The target is a RES domain-containing protein from Photobacterium.

Target sequence: MITNLFRASPEIYLNNLDGKGGSYANGARWNPAGYPIVYLASSASTALLEMANYIPHPELVPDNYRLGRYEIPTNLIDTYDKSKLPKNWDEYPHPQSTQQIGKAWLDNGSNVALRLPSSAVPGGYDDIVIFNPCHPKAGELKFIEALPLAYSSRMFSGLSKD

Starting nanobody, numbered sequentially rather than by an antibody scheme: QVQLQESGGGLVQAGGSLRLSCAASGRTSSIYAMGWFRQAPGKEREFVTAIRWESGLTNYADSVKGRFTISRDNAKNTAYLQMNSLKPEDTAVYYCAGSGRYFSVREEKYDYWGQGTQVTVSS

A model of the two together, with the target as the first chain:
């Protein structure tokens, strides 16, 4: 069984899965700085919503951004028990509590990927997936295609009436 | 419309090298990505490698990583496949393919196809 995963990023980085980008350099919600990691989304729409946290308008999206699609065997993805989430998991800026969850999971090394809630969707009803590039089976995550980024100005046409 | 023509196929001993070329003609400004697929006798056609024309982003099938290198020369509208450390299982007809919109490992995303060139690797 195969699961599709997604990421919006500059095109030249889509097939770089070494986990040593910005999240590695600066930390992010689910990892402290210095931990190789790749953040992916469980759907194309969630990937676009995650990007919107950094790029809030289509006109700000650099021309070199693309939507990457990846495939991974479903059994290589663990699912985090959402009943154990800290109450502040979705705060902005991100709390240390979620970083410690991801750090512990990376240190354990039990699987290739971990499904976690996306803070871009209230209530955690959509998921992101963090990927451990240091896992012995990391090569099972395959880059399949780069797609045009559909971040349409139509999504913002209602805002122009404010 | 884009026309694609492969060249450089032939017979080579295991461990040897070949370089395939794919020359594009016609409306080449519409090329978004170029790729190589191969089909061995009795098998389905499979992805080998692709290159995103403008950016140079590449993808490789696991079976060829480290041995094959795709490149392109935009001025000549030509893609190249350098095949090193060839094995008998690399024996196949190699097809060049072009896409106007997608960079993908999936053959149905490719709009333009060459006729194929035979590569035979003997033991």
């Amino acid at each position: 069984m195969i699961t599709n995963l997604f990421r919006a990023s500059p095109e030249i980085y889509l097939n770089n899965l070494d986990g040593k980008g910005g999240s590695y350099a600066n930390g992010a919600r689910w990892n402290p700085a210095g931990y190789p990691i790749v953040y992916l989304a469980s759907s194309a729409s969630t990937a676009l919503l995650e990007m919107a946290n950094y790029i809030p308008h289509p006109e700000l999206v650099p021309d070199n951004y693309r939507l990457g699609r990846y495939e991974i065997p479903t059994n290589l993805i663990d699912t985090y028990d959402k009943s154990k989430l800290p109450k502040n998991w979705d705060e902005y800026p991100h709390p240390q509590s979620t970083q410690q969850i991801g750090k512990a999971w990376l240190d354990n090394g039990s699987n290739v990927a971990l499904r976690l809630p996306s803070s871009a969707v209230p209530g955690g009803y959509d998921d992101i997936v963090i990927f451990n590039p240091c896992h012995p089976k990391a090569g099972e995550l395959k880059f399949i295609e780069a797609l045009p980024l559909a971040y349409s100005s139509r999504m913002f046409s209602g805002l122009s009436k404010d | 419309q884009v026309q694609l023509q492969e060249s450089g196929g032939g017979l080579v001993q295991a461990g040897g090298s070949l370089r395939l070329s794919c020359a594009a003609s016609g409306r080449t400004s519409s090329i978004y990505a170029m790729g190589w697929f191969r089909q061995a006798p009795g098998k389905e056609r499979e992805f080998v490698t692709a290159i995103r024309w403008e950016s140079g982003l590449t993808n490789y099938a696991d079976s060829v990583k480290g041995r094959f290198t795709i490149s392109r020369d935009n001025a000549k509208n030509t893609a190249y496949l350098q095949m090193n450390s060839l094995k008998p299982e690399d024996t196949a007809v190699y097809y060049c393919a072009g896409s106007g919109r997608y960079f993908s490992v999936r053959e149905e995303k490719y709009d333009y196809w060459g006729q194929g060139t035979q590569v035979t690797v003997s033991s």

Every structure and outcome here reflects a computational view of the interface, not a laboratory measurement.

## Variant 1: Tyr32Phe/Phe103Leu

In the starting binder, Tyr32 of CDR1 hydrogen-bonds to target Arg66, while Phe103 of CDR3 rests against target Phe143 and Ala146 and forms a backbone hydrogen bond with the latter. With Tyr32Phe/Phe103Leu, predicted affinity for the target improves.

Phe32 now packs against Arg66, and Leu103 keeps the Phe143 contact and the backbone bond. Neither the hydroxyl at 32 nor the ring at 103 appears essential, although the gain cannot be assigned to either mutation. This variant becomes the template, the design on which further mutations are made.

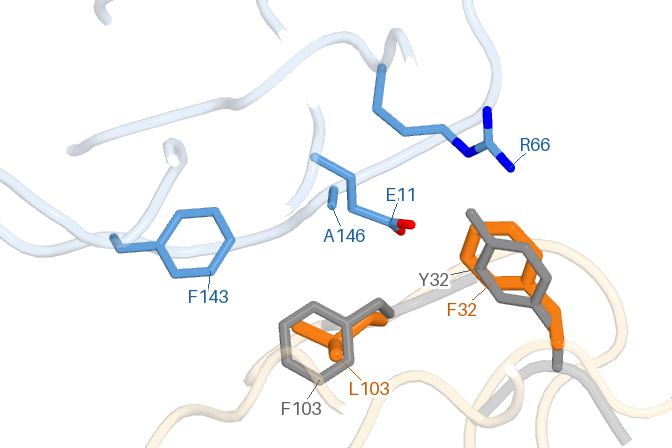
Tyr32Phe/Phe103Leu, with old side chains in gray, new ones in orange, and target Glu11, Arg66, Phe143 and Ala146 in blue. Throughout, dashed lines are the polar contacts of just the one model drawn; the text goes by what most predictions agree on, which may be fewer bonds.

## Variant 2: Arg106Ile

Arg106 of CDR3 forms a salt bridge with target Glu71 but also lies near the positive charge of target Arg69. When it comes to Arg106Ile, predicted binding stays about where it was.

Ile106 only grazes target Arg69, Ile144 and Glu145, and binder Tyr102 gains contact with target Pro148. Losing an attraction and a repulsion together may roughly cancel out. The template is unchanged.

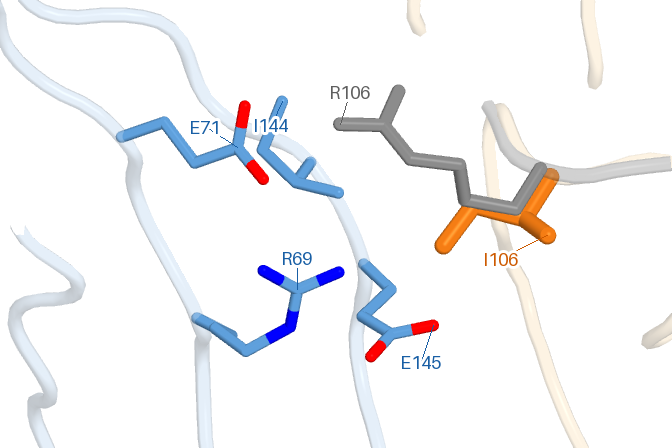
Arg106Ile beside target Arg69, Glu71, Ile144 and Glu145.

## Variant 3: Asn59Pro/Leu103Ile

Asn59 of CDR2 lies against target Phe143 and hydrogen-bonds to its backbone, while binder Leu103 touches the same residue and bonds to target Ala146. Following Asn59Pro/Leu103Ile, computed affinity decreases sharply relative to the template.

The variant cannot be placed reliably on the target. Proline removes a hydrogen-bonding side chain and constrains the backbone, and isoleucine branches closer to the main chain than leucine, so either could be responsible.

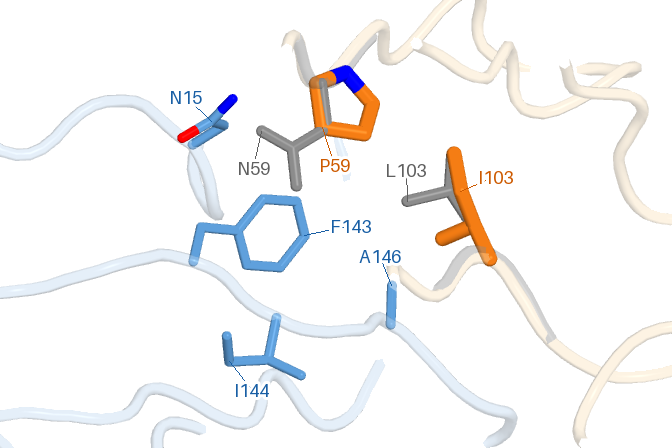
Asn59Pro/Leu103Ile laid onto the template's pose, with target Asn15, Phe143, Ile144 and Ala146.

## Variant 4: Gly56Asp

Gly56 sits in CDR2 and makes no lasting contact with the target. Under Gly56Asp, predicted affinity goes up.

Asp56 has no consistent partner either, so the contacts do not explain the gain. One possibility is that replacing a flexible glycine steadies the loop between binder Ser55 and Leu57, which both touch the target. Asp56 joins Phe32 and Leu103 in the template.

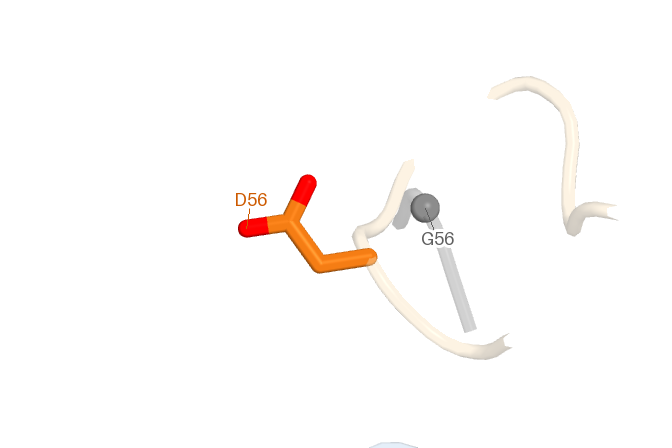
Gly56Asp, with no target residue close enough to be drawn.

## Variant 5: Phe32Lys/Glu54Arg

In the new template, binder Phe32 packs against target Arg66, Leu147 and Pro148, whereas Glu54 of CDR2 has no regular partner. With Phe32Lys/Glu54Arg, modelled affinity worsens.

Neither new residue holds a contact, and target Pro148 is now touched by binder Tyr102 instead of Arg101. Loss of the ring's packing, with a positive charge introduced near Arg66, is a plausible cause, though this pair alone cannot establish it. Neither mutation is kept.

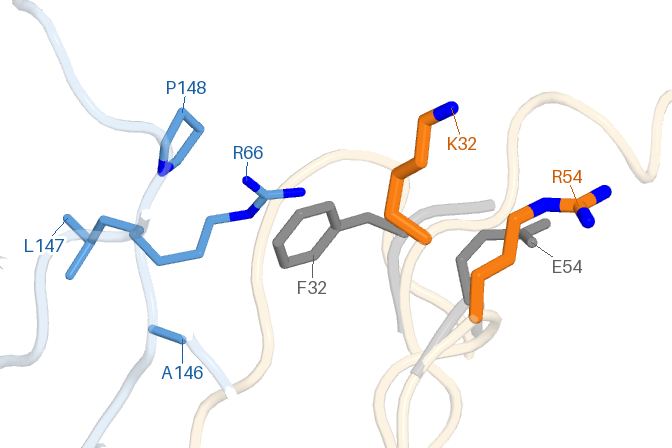
Phe32Lys/Glu54Arg with target Arg66, Ala146, Leu147 and Pro148.

## Variant 6: Arg52His

Arg52 of CDR2 lies along target Glu11 and forms a salt bridge with it, despite the nearby like charge of target Arg66. In the case of Arg52His, predicted binding gets much worse.

His52 hydrogen-bonds to both residues and binder Phe32 gains contact with target Ala146, but binder Asn59 loses its bond to target Asn15. A short, mostly neutral histidine apparently cannot replace the reach and charge of arginine. Arg52 stays.

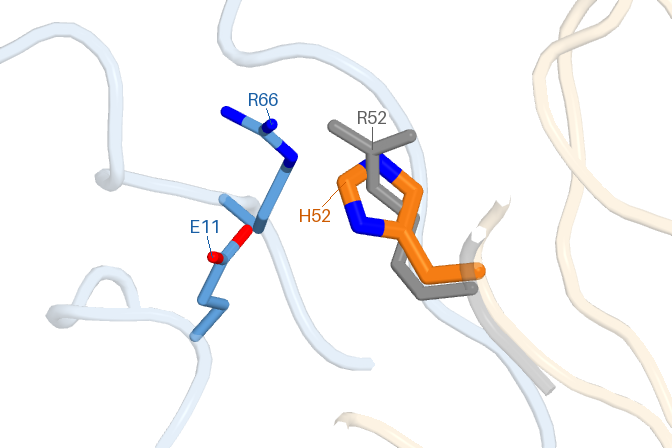
Arg52His with target Glu11 and Arg66.

## Variant 7: Arg101Glu/Leu103Ile

Within CDR3, Arg101 leans on target Pro148 and Leu103 on target Phe143. Following Arg101Glu/Leu103Ile, expected affinity decreases compared with the template.

Glu101 only brushes target Ala146, Leu147 and Pro148. Ile103 keeps the backbone bond to Ala146, but packs against that residue instead of Phe143. Poorer packing at either position could account for the decline, and the pair is not retained.

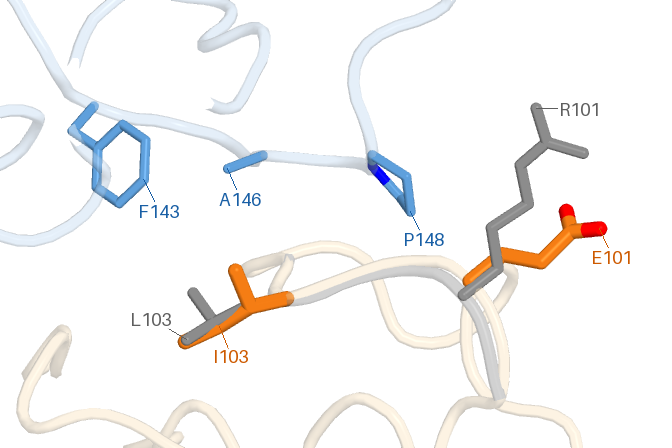
Arg101Glu/Leu103Ile near target Phe143, Ala146 and Pro148.

## Variant 8: Ser55Glu/Val105Ile

Ser55 of CDR2 touches and hydrogen-bonds to target Glu11, while Val105 of CDR3 meets target Ile144 through packing and a backbone hydrogen bond. Under Ser55Glu/Val105Ile, computed affinity goes down.

Ile105 preserves both interactions, but Glu55 trades the hydrogen bond for a negative charge beside Glu11, and binder Arg101 loses target Pro148. Repulsion is the likelier explanation, although the mutations are not tested separately. The template stands.

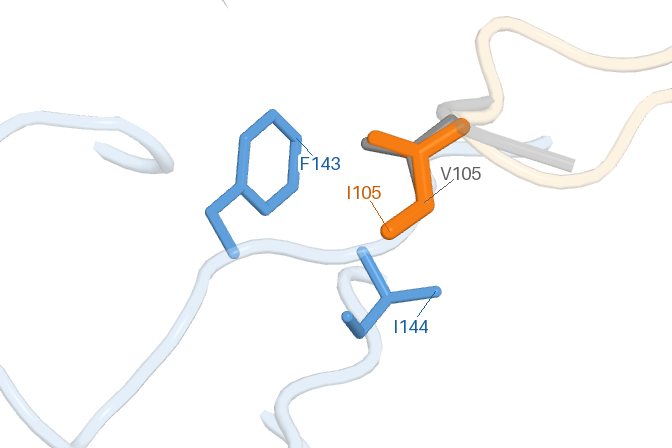
Val105Ile with target Phe143 and Ile144.

## Variant 9: Phe32Val/Leu57Ala

Binder Phe32 covers target Arg66, Leu147 and Pro148, and Leu57 of CDR2 spans the target's helical Leu14 and strand residue Phe143. With Phe32Val/Leu57Ala, predicted affinity worsens greatly.

No dependable bound arrangement emerges. Both mutations shrink hydrophobic side chains, probably leaving two patches underfilled, but their individual shares are unknown. Both are discarded.

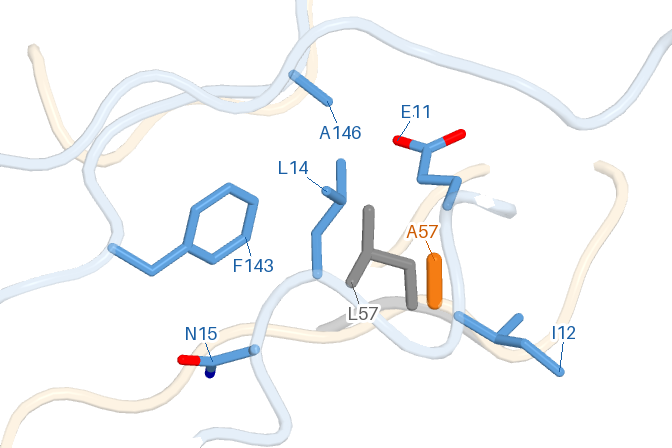
Leu57Ala among target residues including Glu11, Leu14, Asn15 and Phe143.

## Variant 10: Tyr102Gln/Leu103Lys

Tyr102 and Leu103 of CDR3 rest on target Leu147 and Phe143, respectively. As for Tyr102Gln/Leu103Lys, modelled binding gets far worse.

The binder's position is too uncertain for contacts to be read. Polar and charged groups are costly to remove from water, so they probably suit these nonpolar partners poorly, though neither mutation can be singled out. The template keeps its residues.

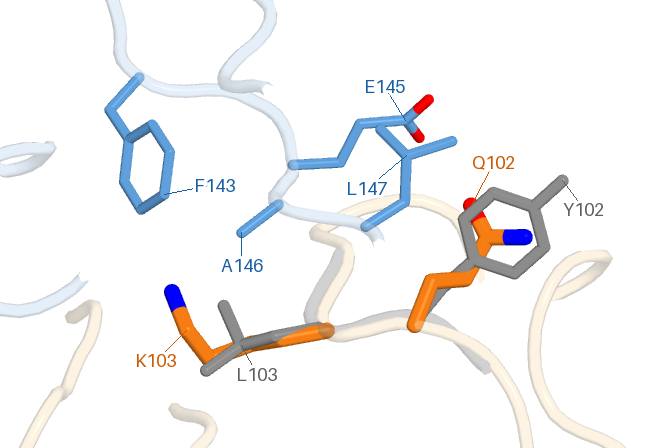
Tyr102Gln/Leu103Lys superposed on the template's pose, with target Phe143, Glu145, Ala146 and Leu147.

## Variant 11: Ser99Thr

Ser99, near the start of CDR3, has no stable contact with the target. Following Ser99Thr, predicted affinity decreases relative to the template.

Thr99 also lacks a partner, yet binder Phe32 loses target Leu147 and Pro148, and binder Arg101 gives up Pro148 as Tyr102 gains it. The added methyl group may disturb the arrangement of the binding loops from a distance. Ser99 is kept.

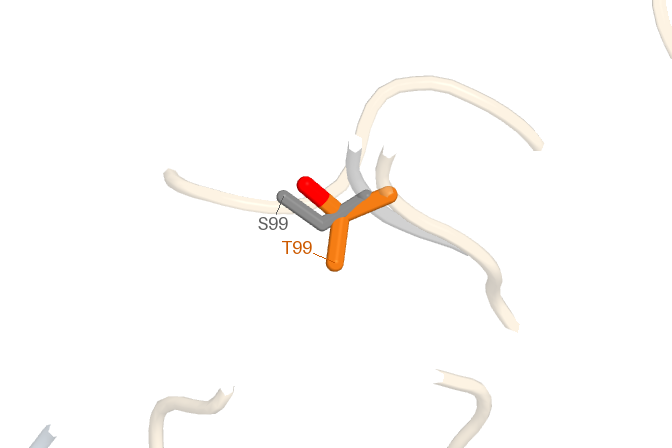
Ser99Thr, with no target residue near enough to appear.

## Variant 12: Ser104Lys

Ser104 of CDR3 sits against target Glu145 and hydrogen-bonds to it. Under Ser104Lys, expected affinity goes down steeply.

Although lysine could in principle pair with glutamate, the prediction yields no well-defined complex. The flanking binder residues, 103 and 105, both bond to the target's backbone, which may leave little room for a long side chain between them. The mutation is dropped.

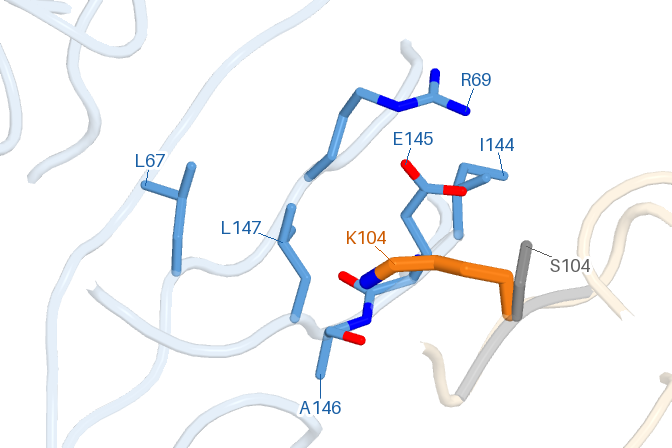
Ser104Lys laid onto the template's pose, with target Leu67, Arg69 and Ile144 through Leu147.

## Variant 13: Ser55Arg/Tyr102Leu

Binder Ser55 hydrogen-bonds to target Glu11, and binder Tyr102 lies on target Leu147. With Ser55Arg/Tyr102Leu, computed affinity worsens severely.

Arg55 still touches Glu11 and forms a salt bridge with target Asp63, but it lacks the hydrogen bond and approaches target Arg66. Leu102 retains Leu147, while binder Phe32 loses that residue and binder Arg101 loses target Pro148. The new salt bridge seems insufficient to offset these changes, to which either mutation may contribute. Neither is carried forward.

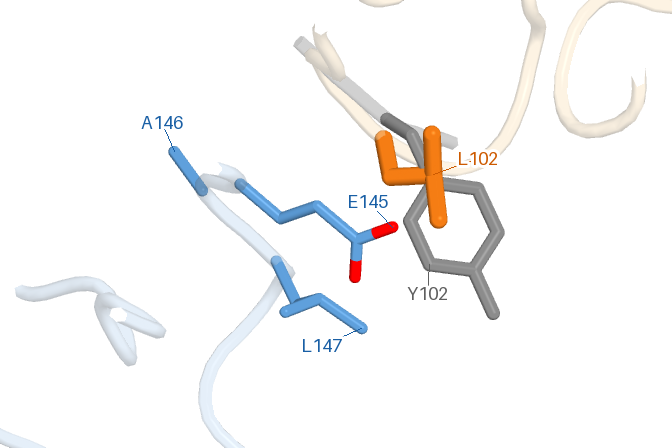
Tyr102Leu beside target Glu145, Ala146 and Leu147.

## Variant 14: Glu54Arg

Binder Glu54, which has no persistent target contact, is now mutated alone. When it comes to Glu54Arg, predicted binding stays roughly where it was.

Arg54 likewise finds no partner, which probably explains why a charge reversal is tolerated. This points to Phe32Lys as the main cause of the loss in variant 5. The template retains Glu54.

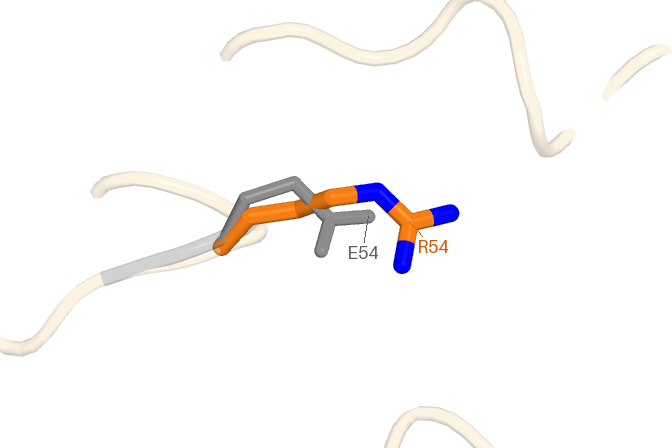
Glu54Arg, with no target residue within drawing range.

## Variant 15: Ser104Arg

Binder Ser104, the hydrogen-bonding partner of target Glu145, here becomes arginine. Following Ser104Arg, modelled affinity decreases greatly against the template.

As with lysine, no trustworthy placement is found. The two single mutations suggest that fit at this position matters more than a charge complementary to Glu145. Serine remains.

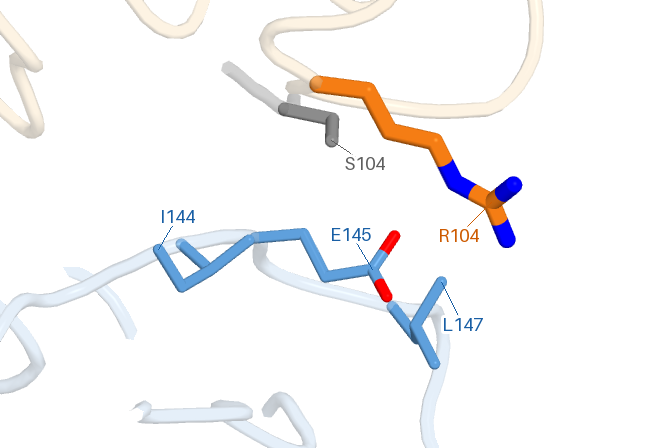
Ser104Arg with target Ile144, Glu145 and Leu147.

## Variant 16: Leu103Val

Binder Leu103 touches target Phe143 and shares a backbone hydrogen bond with target Ala146. Under Leu103Val, predicted affinity goes down.

Val103 keeps the backbone bond but no longer reaches Phe143, and binder Phe32 loses target Leu147. Isoleucine also misses Phe143 in variant 7, whereas leucine and phenylalanine both reach it, suggesting that β-branched side chains carry their bulk too near the backbone. Leu103 stays.

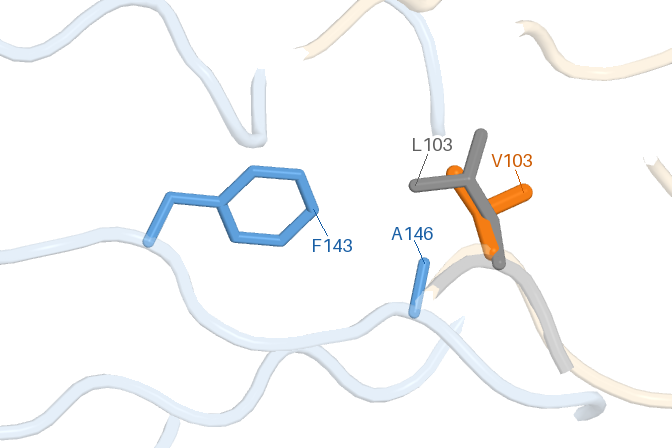
Leu103Val with target Phe143 and Ala146.

## Variant 17: Arg101Phe/Arg106Gly

Binder Arg101 contacts target Pro148, while binder Arg106 touches target Ile144 and pairs with Glu71 close to Arg69. With Arg101Phe/Arg106Gly, expected affinity is approximately maintained.

Phe101 packs against target Leu147 and Pro148, and Gly106 makes no lasting contact. This agrees with variant 2 in suggesting that Arg106 is dispensable, although a gain at 101 could mask a loss at 106. The template is not replaced.

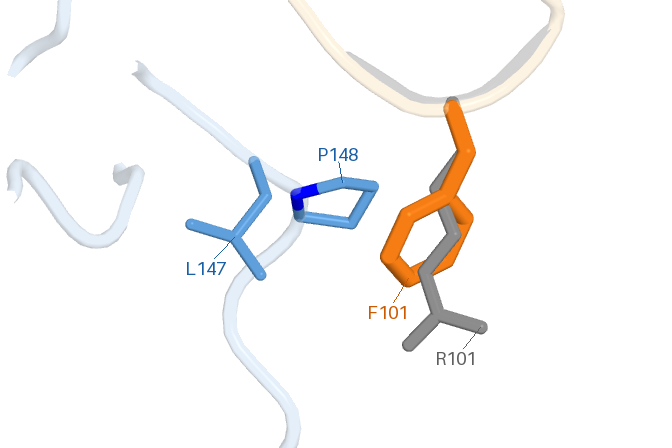
Arg101Phe with target Leu147 and Pro148.

## The resulting design and the target's preferences

The best design is variant 4, which carries Tyr32Phe/Gly56Asp/Phe103Leu. It is predicted to bind far better than the starting nanobody, and its interface is modelled with confidence.

Final sequence: QVQLQESGGGLVQAGGSLRLSCAASGRTSSIFAMGWFRQAPGKEREFVTAIRWESDLTNYADSVKGRFTISRDNAKNTAYLQMNSLKPEDTAVYYCAGSGRYLSVREEKYDYWGQGTQVTVSS

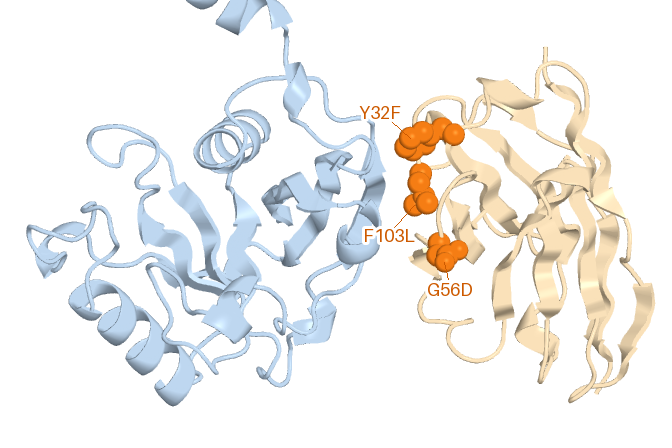
The whole final complex, with the target in pale blue, the binder in pale orange, and side chains that differ from the start as orange spheres.

The predictions favor a binder whose CDR3 runs along the target strand from Phe143 to Leu147, held by backbone hydrogen bonds from binder positions 103 and 105. They prefer leucine at 103, reaching target Phe143, and a small hydrogen-bonding serine at 104, facing target Glu145. Around this pairing, the favored binder offers substantial hydrophobic side chains: Phe32 against target Arg66, Leu147 and Pro148, Leu57 against Leu14 and Phe143, Tyr102 against Leu147, and Val105 against Ile144. The evidence for these four comes from contacts and paired mutations only.

In CDR2, the predictions favor a positive Arg52 and a small, polar Ser55 at target Glu11, with Asn59 bonding to target Asn15 and the backbone of Phe143. Away from direct contact, they prefer aspartate to glycine at binder position 56 and serine to threonine at 99, while positions 54 and 106 appear tolerant.

The clearest binder changes to avoid are long basic residues at 104, histidine at 52 and valine at 103. Paired mutations also argue, less specifically, against large charged residues at 55, proline at 59, and smaller or more polar replacements for Phe32, Leu57, Tyr102 and Leu103.